Mutations of a nanobody modelled against a Sphingomonas response regulator

The target was a response regulator transcription factor from an unclassified Sphingomonas, possibly one domain of it: MAEFPERTVILIVEDEPFIRMAAVDLLAAEGRVILEAGNAEEALEVIAAEERIDLLFTDINMPGELDGLDLAGIAYRQQPDVKLIVTSGANKLADDEVPDHGLFISKPYSPHELTTLVAAKLGAPS

Starting nanobody, numbered sequentially along the chain: EVQLAESGGGLVEPGGSLRLSCAASGRIKYIVNMGWGRQAPGKQRELVATIKRDGSTNYVDSVKGRFTISRDNAKNTVYLQMNSLKPEDTAVYYCNALLVTEDEDLLNSWGQGTQVTVSS

Predicted complex (target, then binder):
């Protein structure tokens, strides 16, 4: 039902607590619900529990057996309408390496760079 | 396909013990969580105990100190040791797993259930 999608749900996945908090602060806005995870396993728990996630913003390099690209692929298979942004400080990726025309943003990123990219992805038709 | 096979249910007297087992099988890439839920007659199913891949556990208050969940990752198997059983523990116990298949589908799967009856 699409009568009134009241809130945009964003999941932020980042293992460094202060980096994650900074991203939450930057992306918090009226009409948004910000969910957080510190690793891929927590993120999968959130994805399984939520009926809809509108945007997944994830670090690629995280501890554990699953990385952020694994996570992006699983999220896309679960919810093909999800918007995807991945970030890394170690490697650059072309945007076509992210599922569903997802976007890559290199660390460090400016507040303006992140907020602009998120607004663009959330404004795209599903 | 993914299958969850429970065993270990039965009839036991109050104060007794049972050990439930559940093996997950099929085309599984990764198991995120395993756990146990239960459904007593006329009630909704409640999650009783969970165990994450790193071994961290969570229990509902009514079973803390009496039930112990454990996991053998090599066998994709979860166990529930139930001690000091009470009549109010009578329920069908269901195995639960949150997992990623080899096709990268995310599934929250439940088994068929095993009956636990605590009665004199």
């Amino acid at each position: 039902m699409a009568e009134f999608p009241e809130r945009t749900v964003i999941l932020i996945v980042e293992d460094e607590p202060f980096i994650r908090m900074a991203a939450v602060d930057l992306l918090a806005a009226e009409g948004r619900v910000i969910l957080e995870a510190g690793n891929a396993e927590e993120a999968l728990e959130v994805i399984a529990a939520e009926e809809r996630i509108d945007l997944l913003f994830t670090d690629i390099n995280m501890p554990g057996e699953l990385d952020g690209l694994d996570l992006a692929g699983i999220a896309y298979r679960q919810q093909p309408d999800v918007k995807l942004i991945v970030t890394s400080g170690a490697n650059k990726l072309a945007d076509d390496e992210v599922p569903d025309h997802g976007l890559f943003i290199s660390k460090p990123y400016s507040p303006h760079e992140l907020t602009t990219l998120v607004a663009a992805k959330l404004g795209a038709p599903s | 396909e993914v299958q969850l096979a429970e065993s270990g249910g039965g009839l036991v007297e109050p104060g007794g013990s049972l050990r439930l087992s559940c093996a997950a099988s099929g085309r599984i890439k990764y198991i995120v969580n395993m756990g146990w839920g239960r459904q007593a007659p006329g009630k909704q199913r409640e999650l009783v105990a969970t165990i994450k891949r790193d071994g961290s556990t969570n229990y509902v208050d009514s079973v803390k100190g009496r039930f112990t969940i454990s996991r053998d990752n090599a066998k994709n198997t979860v166990y529930l040791q139930m001690n000091s059983l009470k009549p109010e523990d009578t329920a069908v116990y269901y195995c639960n797993a949150l997992l990623v298949t080899e096709d990268e589908d995310l599934l929250n799967s439940w088994g068929q259930g095993t009956q636990v009856t605590v009665s004199s």

All structures and effects on binding described here were predicted by computation, and none was measured in a laboratory.

(1) Carrying Lys29Arg and Tyr30His in CDR1, the binder formed a stronger predicted interaction than the starting design. Lys29 had only grazed target Asp70, whereas Arg29 formed a salt bridge with it. His30 kept the tyrosine's packing against target Glu41, Glu65 and Leu66 and its hydrogen bond to Glu41, and added a hydrogen bond to Glu65. Both new bonds paired a donor with an acidic residue, so either could have helped. This mutant became the working design.

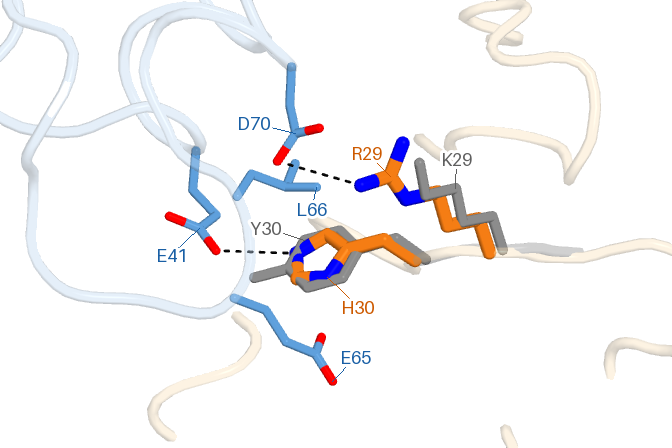
Lys29Arg and Tyr30His beside target Glu41, Glu65, Leu66 and Asp70, with old side chains in gray, new ones in orange and target residues in blue. Here and below, any dashes link polar atoms that lie close in one sampled model; the text counts only contacts that most of the models share.

(2) For Val100Ala and Glu104Asp in CDR3, modelled binding deteriorated sharply relative to the working design. Val100 had rested against target Ile74, and Glu104 had lain near the like-charged target Asp70. The mutant could not be placed reliably, leaving its contacts unknown. Alanine plausibly gave up hydrophobic packing while aspartate retained the unfavorable charge.

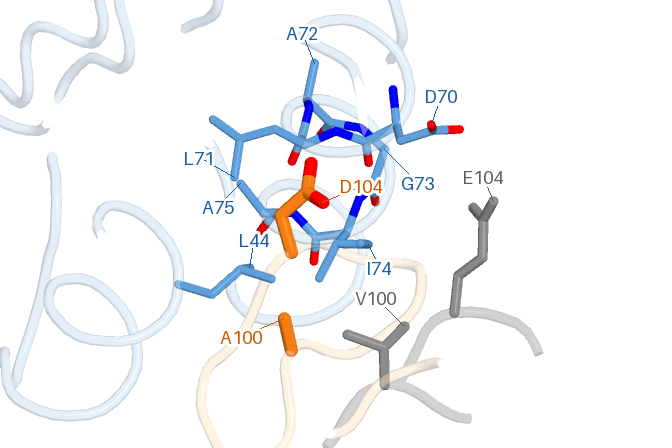
Val100Ala and Glu104Asp superimposed on the earlier pose, with target Leu44 and Asp70 through Ala75.

(3) Predicted affinity for the Val100Ser mutant fell steeply, and no dependable binding mode emerged. This mutation isolated position 100: a small, polar serine probably could not replace the branched, nonpolar surface that valine presented to target Ile74.

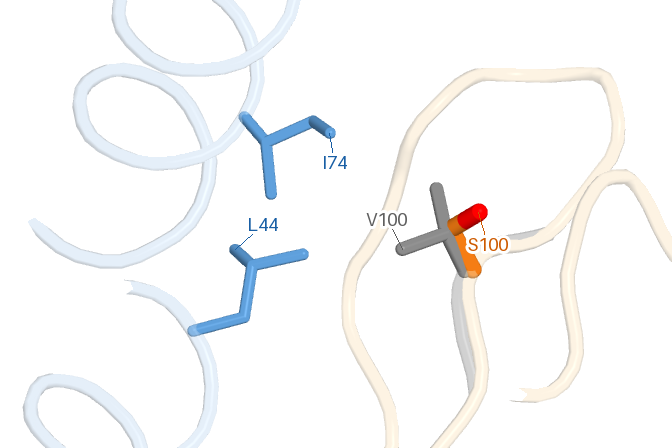
Val100Ser superimposed on the earlier pose, with target Leu44 and Ile74.

(4) The net result of Asn33Gln in CDR1 and Glu104Tyr in CDR3 was essentially unaffected predicted binding. Tyr104 replaced the like-charge pairing with a hydrogen bond to target Asp70 and packed against Asp70 and Ile74. However, Gln33 only brushed target Glu45, to which Asn33 had hydrogen-bonded, and binder Arg29 lost its salt bridge. Gains and losses may have cancelled, and neither mutation was kept.

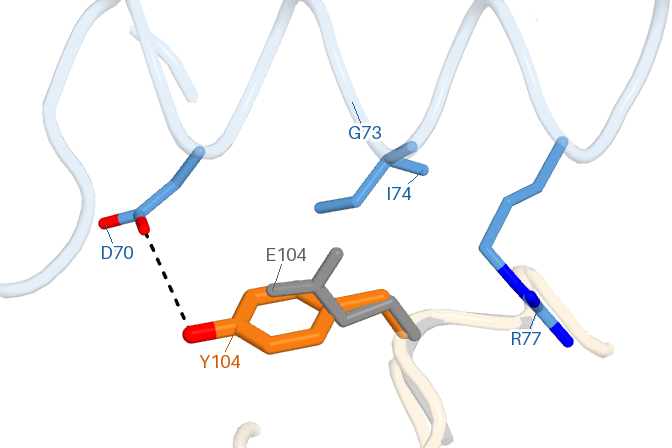
Glu104Tyr with target Asp70, Gly73, Ile74 and Arg77.

(5) The binder was altered by His30Leu in CDR1 and Arg53Tyr in CDR2, and its modelled grip stayed about as it was. Leu30 still lay against target Glu41, Glu65 and Leu66, without the histidine's hydrogen bonds. Tyr53 made no lasting contact, whereas Arg53 had formed a salt bridge with target Glu65. These polar bonds therefore seemed dispensable, although the mutant was not adopted.

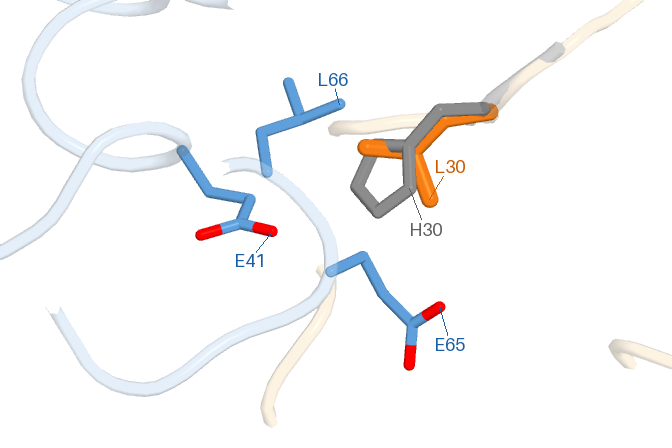
His30Leu with target Glu41, Glu65 and Leu66.

(6) Carrying Lys52Leu and Arg53Ser in CDR2, the binder was predicted to interact more strongly than the working design. The salt bridges from Lys52 to target Glu45 and from Arg53 to target Glu65 disappeared. Instead, Leu52 packed against Glu45, while Ser53 met target Glu41 and hydrogen-bonded to Glu45, including through the backbone. Binder Val32 also gained contact with Glu45, though binder Leu106 lost target Ile47 and Ala48. The shorter side chains may have let CDR2 settle closer to this helix. Both mutations were carried forward.

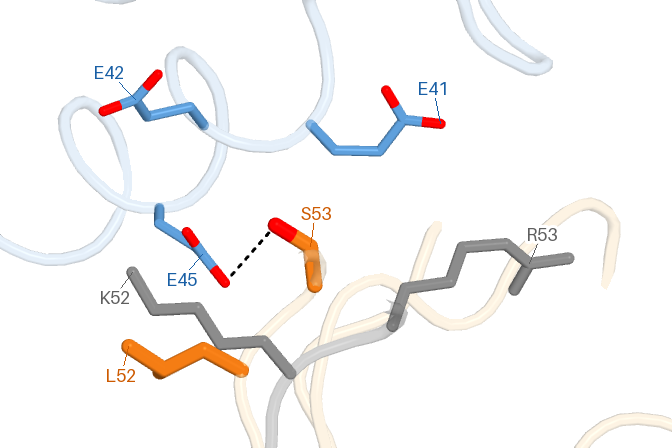
Lys52Leu and Arg53Ser with target Glu41, Glu42 and Glu45, the previous binder superimposed on the new pose.

(7) For Val32Tyr in CDR1 and Ser53His in CDR2, computed binding deteriorated greatly relative to the working design. Val32 had nestled against target Glu41, Leu44 and Glu45, and Ser53 had hydrogen-bonded to the same helix. No trustworthy complex was obtained. Aromatic rings may have been too bulky here, but the effects of the two were not separated.

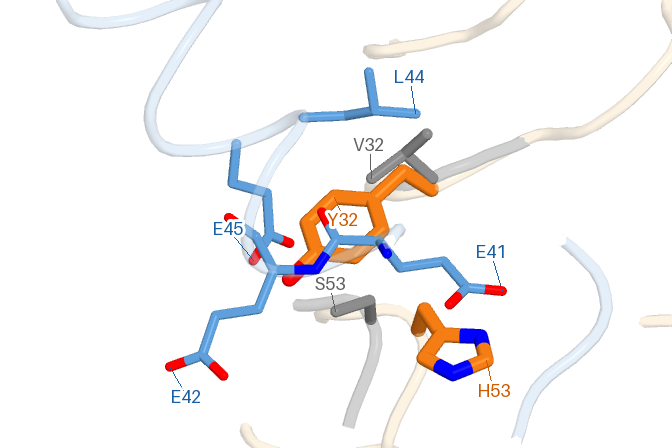
Val32Tyr and Ser53His superimposed on the earlier pose, with target Glu41, Glu42, Leu44 and Glu45.

(8) Predicted affinity for the mutant with Asn33Lys and Val100Ile dropped sharply. Ile100 reached target Leu44 as well as Ile74, and binder Leu106 regained target Ala48. Lys33, however, merely lay against target Glu45, with neither the former hydrogen bond nor a salt bridge. Binder Val32 lost Glu45, and binder Ser53 lost its packing against target Glu41 and its backbone hydrogen bond to Glu45. Either larger side chain could have disturbed the fit along this helix.

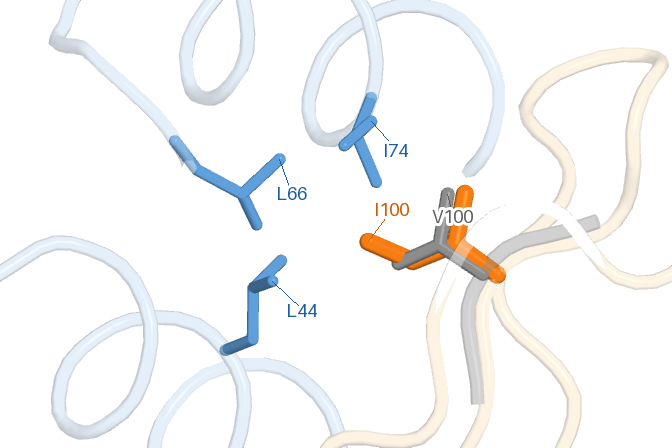
Val100Ile with target Leu44, Leu66 and Ile74.

(9) The net result of Asn33Asp was far poorer predicted binding, with no reliable placement of the binder. Aspartate is nearly the same size as asparagine but lacks its amide donor. The hydrogen bond to target Glu45 was therefore probably exchanged for repulsion between carboxylates.

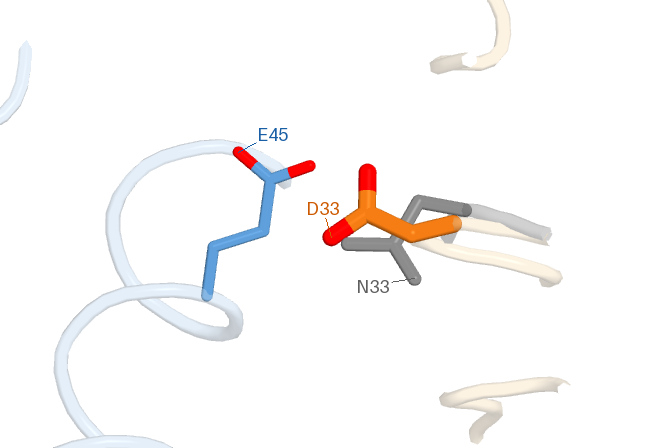
Asn33Asp superimposed on the earlier pose, with target Glu45.

(10) The binder was altered by Ser53Asp and Glu104Ser, and its modelled grip was greatly loosened. Asp53 lost the serine's hydrogen bonds to target Glu45 and brought a negative charge near target Glu41. Ser104 removed the like charge beside target Asp70 but only skimmed target Ile74 and Arg77. The contacts pointed to position 53 as the likelier cause, although neither mutation was examined alone.

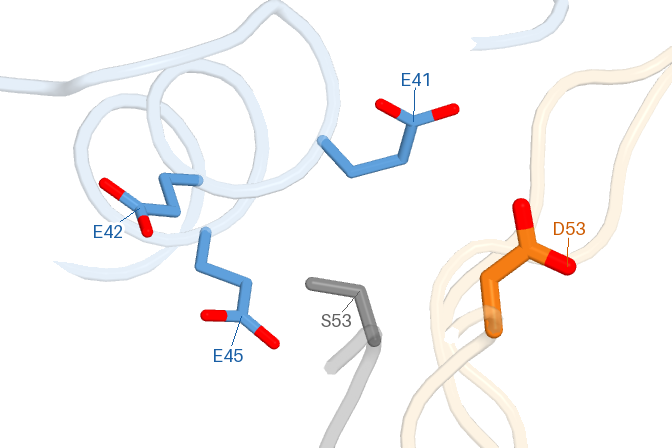
Ser53Asp with target Glu41, Glu42 and Glu45.

(11) Carrying Asp105Tyr and Leu106Trp in CDR3, the binder formed a far weaker predicted interaction than the working design. Asp105 had made a salt bridge with target Arg77, and Leu106 had packed against target Leu44. The mutant's position on the target was uncertain. Loss of the charge pair, crowding by the rings, or both could have been responsible.

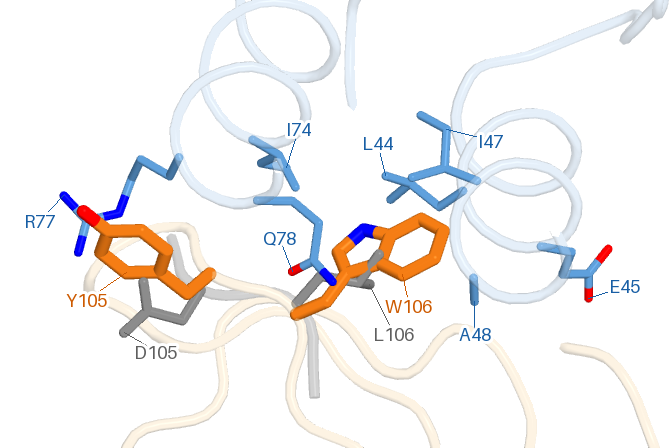
Asp105Tyr and Leu106Trp superimposed on the earlier pose, with target Leu44, Glu45, Ile47, Ala48, Ile74, Arg77 and Gln78.

(12) For Glu104Met, computed binding improved relative to the working design. Where glutamate had set a negative charge near target Asp70, the neutral, flexible methionine packed against both Asp70 and target Ile74. Relief of repulsion and added packing apparently outweighed the loss of a backbone hydrogen bond between binder Asp103 and target Arg77. The mutation was carried forward.

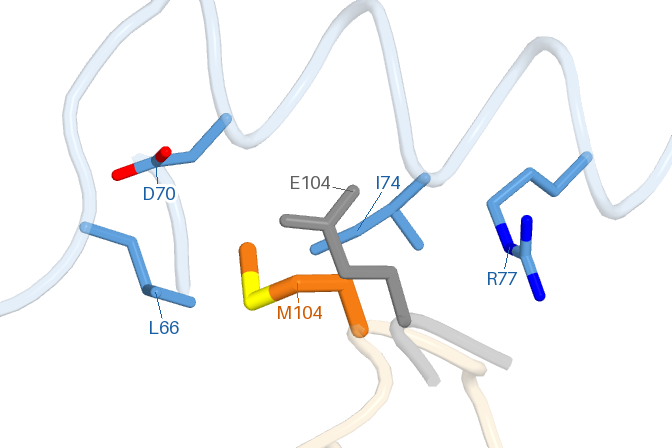
Glu104Met with target Leu66, Asp70, Ile74 and Arg77.

(13) Predicted affinity for the mutant with Met104Leu and Leu106Asn fell steeply, and its contacts could not be assigned with confidence. In the working design, Met104 had covered target Asp70 and Ile74, and Leu106 had lain against target Leu44 and Gln78. Polar asparagine may have suited Leu44 poorly, or branched leucine may have fitted less well than methionine.

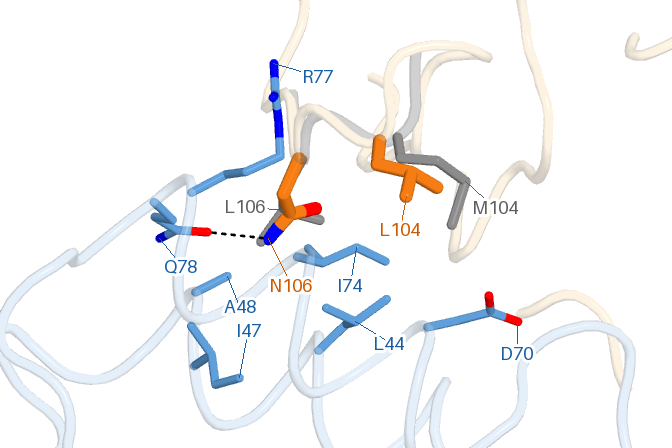
Met104Leu and Leu106Asn with target Leu44, Ile47, Ala48, Asp70, Ile74, Arg77 and Gln78.

(14) The net result of Thr101Asp and Leu107Ile in CDR3 was little change in predicted binding. Neither position engaged the target consistently before or after mutation, which probably explained the tolerance. Binder Asp54 came near the like-charged target Glu42 without evident cost. The pair was not retained.

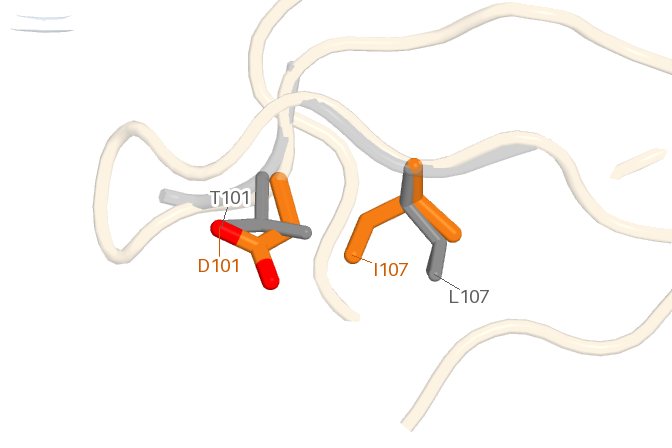
Thr101Asp and Leu107Ile, with no target residue near enough to be drawn.

(15) The binder was altered by Thr101Asp alone, and its modelled grip remained much the same. Position 101 again made no persistent contact, and binder Asp54 again approached target Glu42. This suggested that the preceding pair had not concealed opposing effects. The working design was left unchanged.

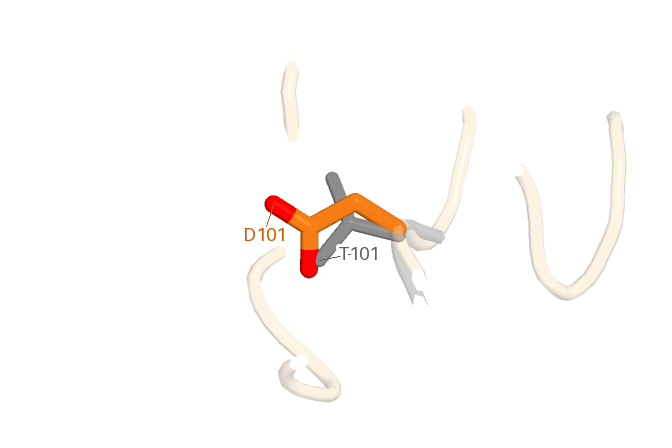
Thr101Asp, with no target residue near enough to be drawn.

(16) Carrying Arg29Phe, the binder formed a weaker predicted interaction than the working design. By this stage Arg29 only grazed target Glu65, Leu66 and Asp70. Phe29 packed against Leu66, but the hydrogen bond from binder Asn33 to target Glu45 was lost. That loss, or the removal of a positive charge near acidic residues, may have outweighed the new packing, and the mutation was discarded.

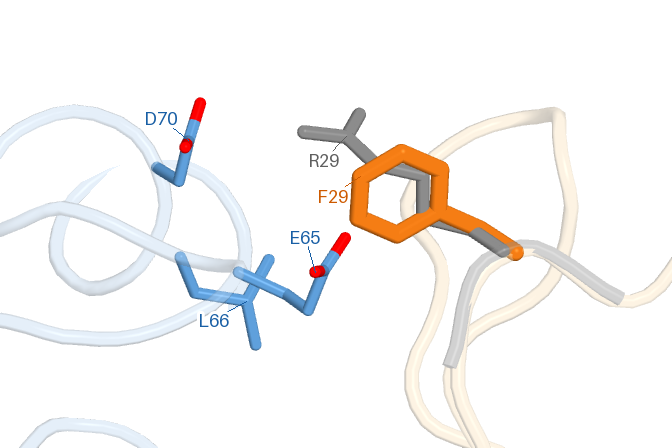
Arg29Phe with target Glu65, Leu66 and Asp70.

The best design was mutant 12, which combined Lys29Arg, Tyr30His, Lys52Leu, Arg53Ser and Glu104Met. Its interface was modelled with confidence, and its predicted binding was far better than that of the starting nanobody.

Final sequence: EVQLAESGGGLVEPGGSLRLSCAASGRIRHIVNMGWGRQAPGKQRELVATILSDGSTNYVDSVKGRFTISRDNAKNTVYLQMNSLKPEDTAVYYCNALLVTEDMDLLNSWGQGTQVTVSS

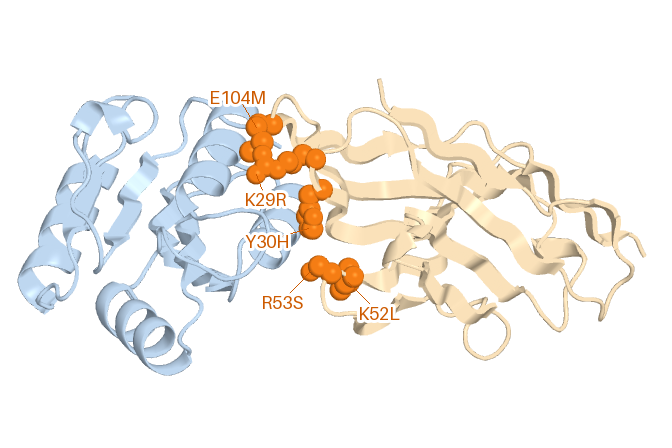
The whole final complex, with the target in pale blue, the binder in pale orange and side chains that differ from the start as orange spheres.

Overall, the predictions favored close packing and neutral hydrogen-bonding groups against this largely acidic site. At the target helix bearing Glu41, Leu44, Glu45 and Ala48, the binder used compact donors at Asn33 and Ser53 and aliphatic side chains at Val32, Leu52 and Leu98, the last never varied. Leu52 and Ser53 together were preferred even to basic residues that formed salt bridges. Binder His30 contacted target Glu41 and Glu65, although leucine appeared tolerable there, and arginine was preferred to phenylalanine at binder position 29.

In CDR3, the predictions favored nonpolar Val100 and Met104 against target Ile74, Leu106 against target Leu44 and Gln78, and acidic Asp105 opposite target Arg77. They disfavored serine at binder position 100 and acidic side chains facing target carboxylates at 33, 104 and probably 53. On the less certain evidence of paired mutations, they also argued against bulky rings at 32, 105 and 106, and against a polar side chain at 106.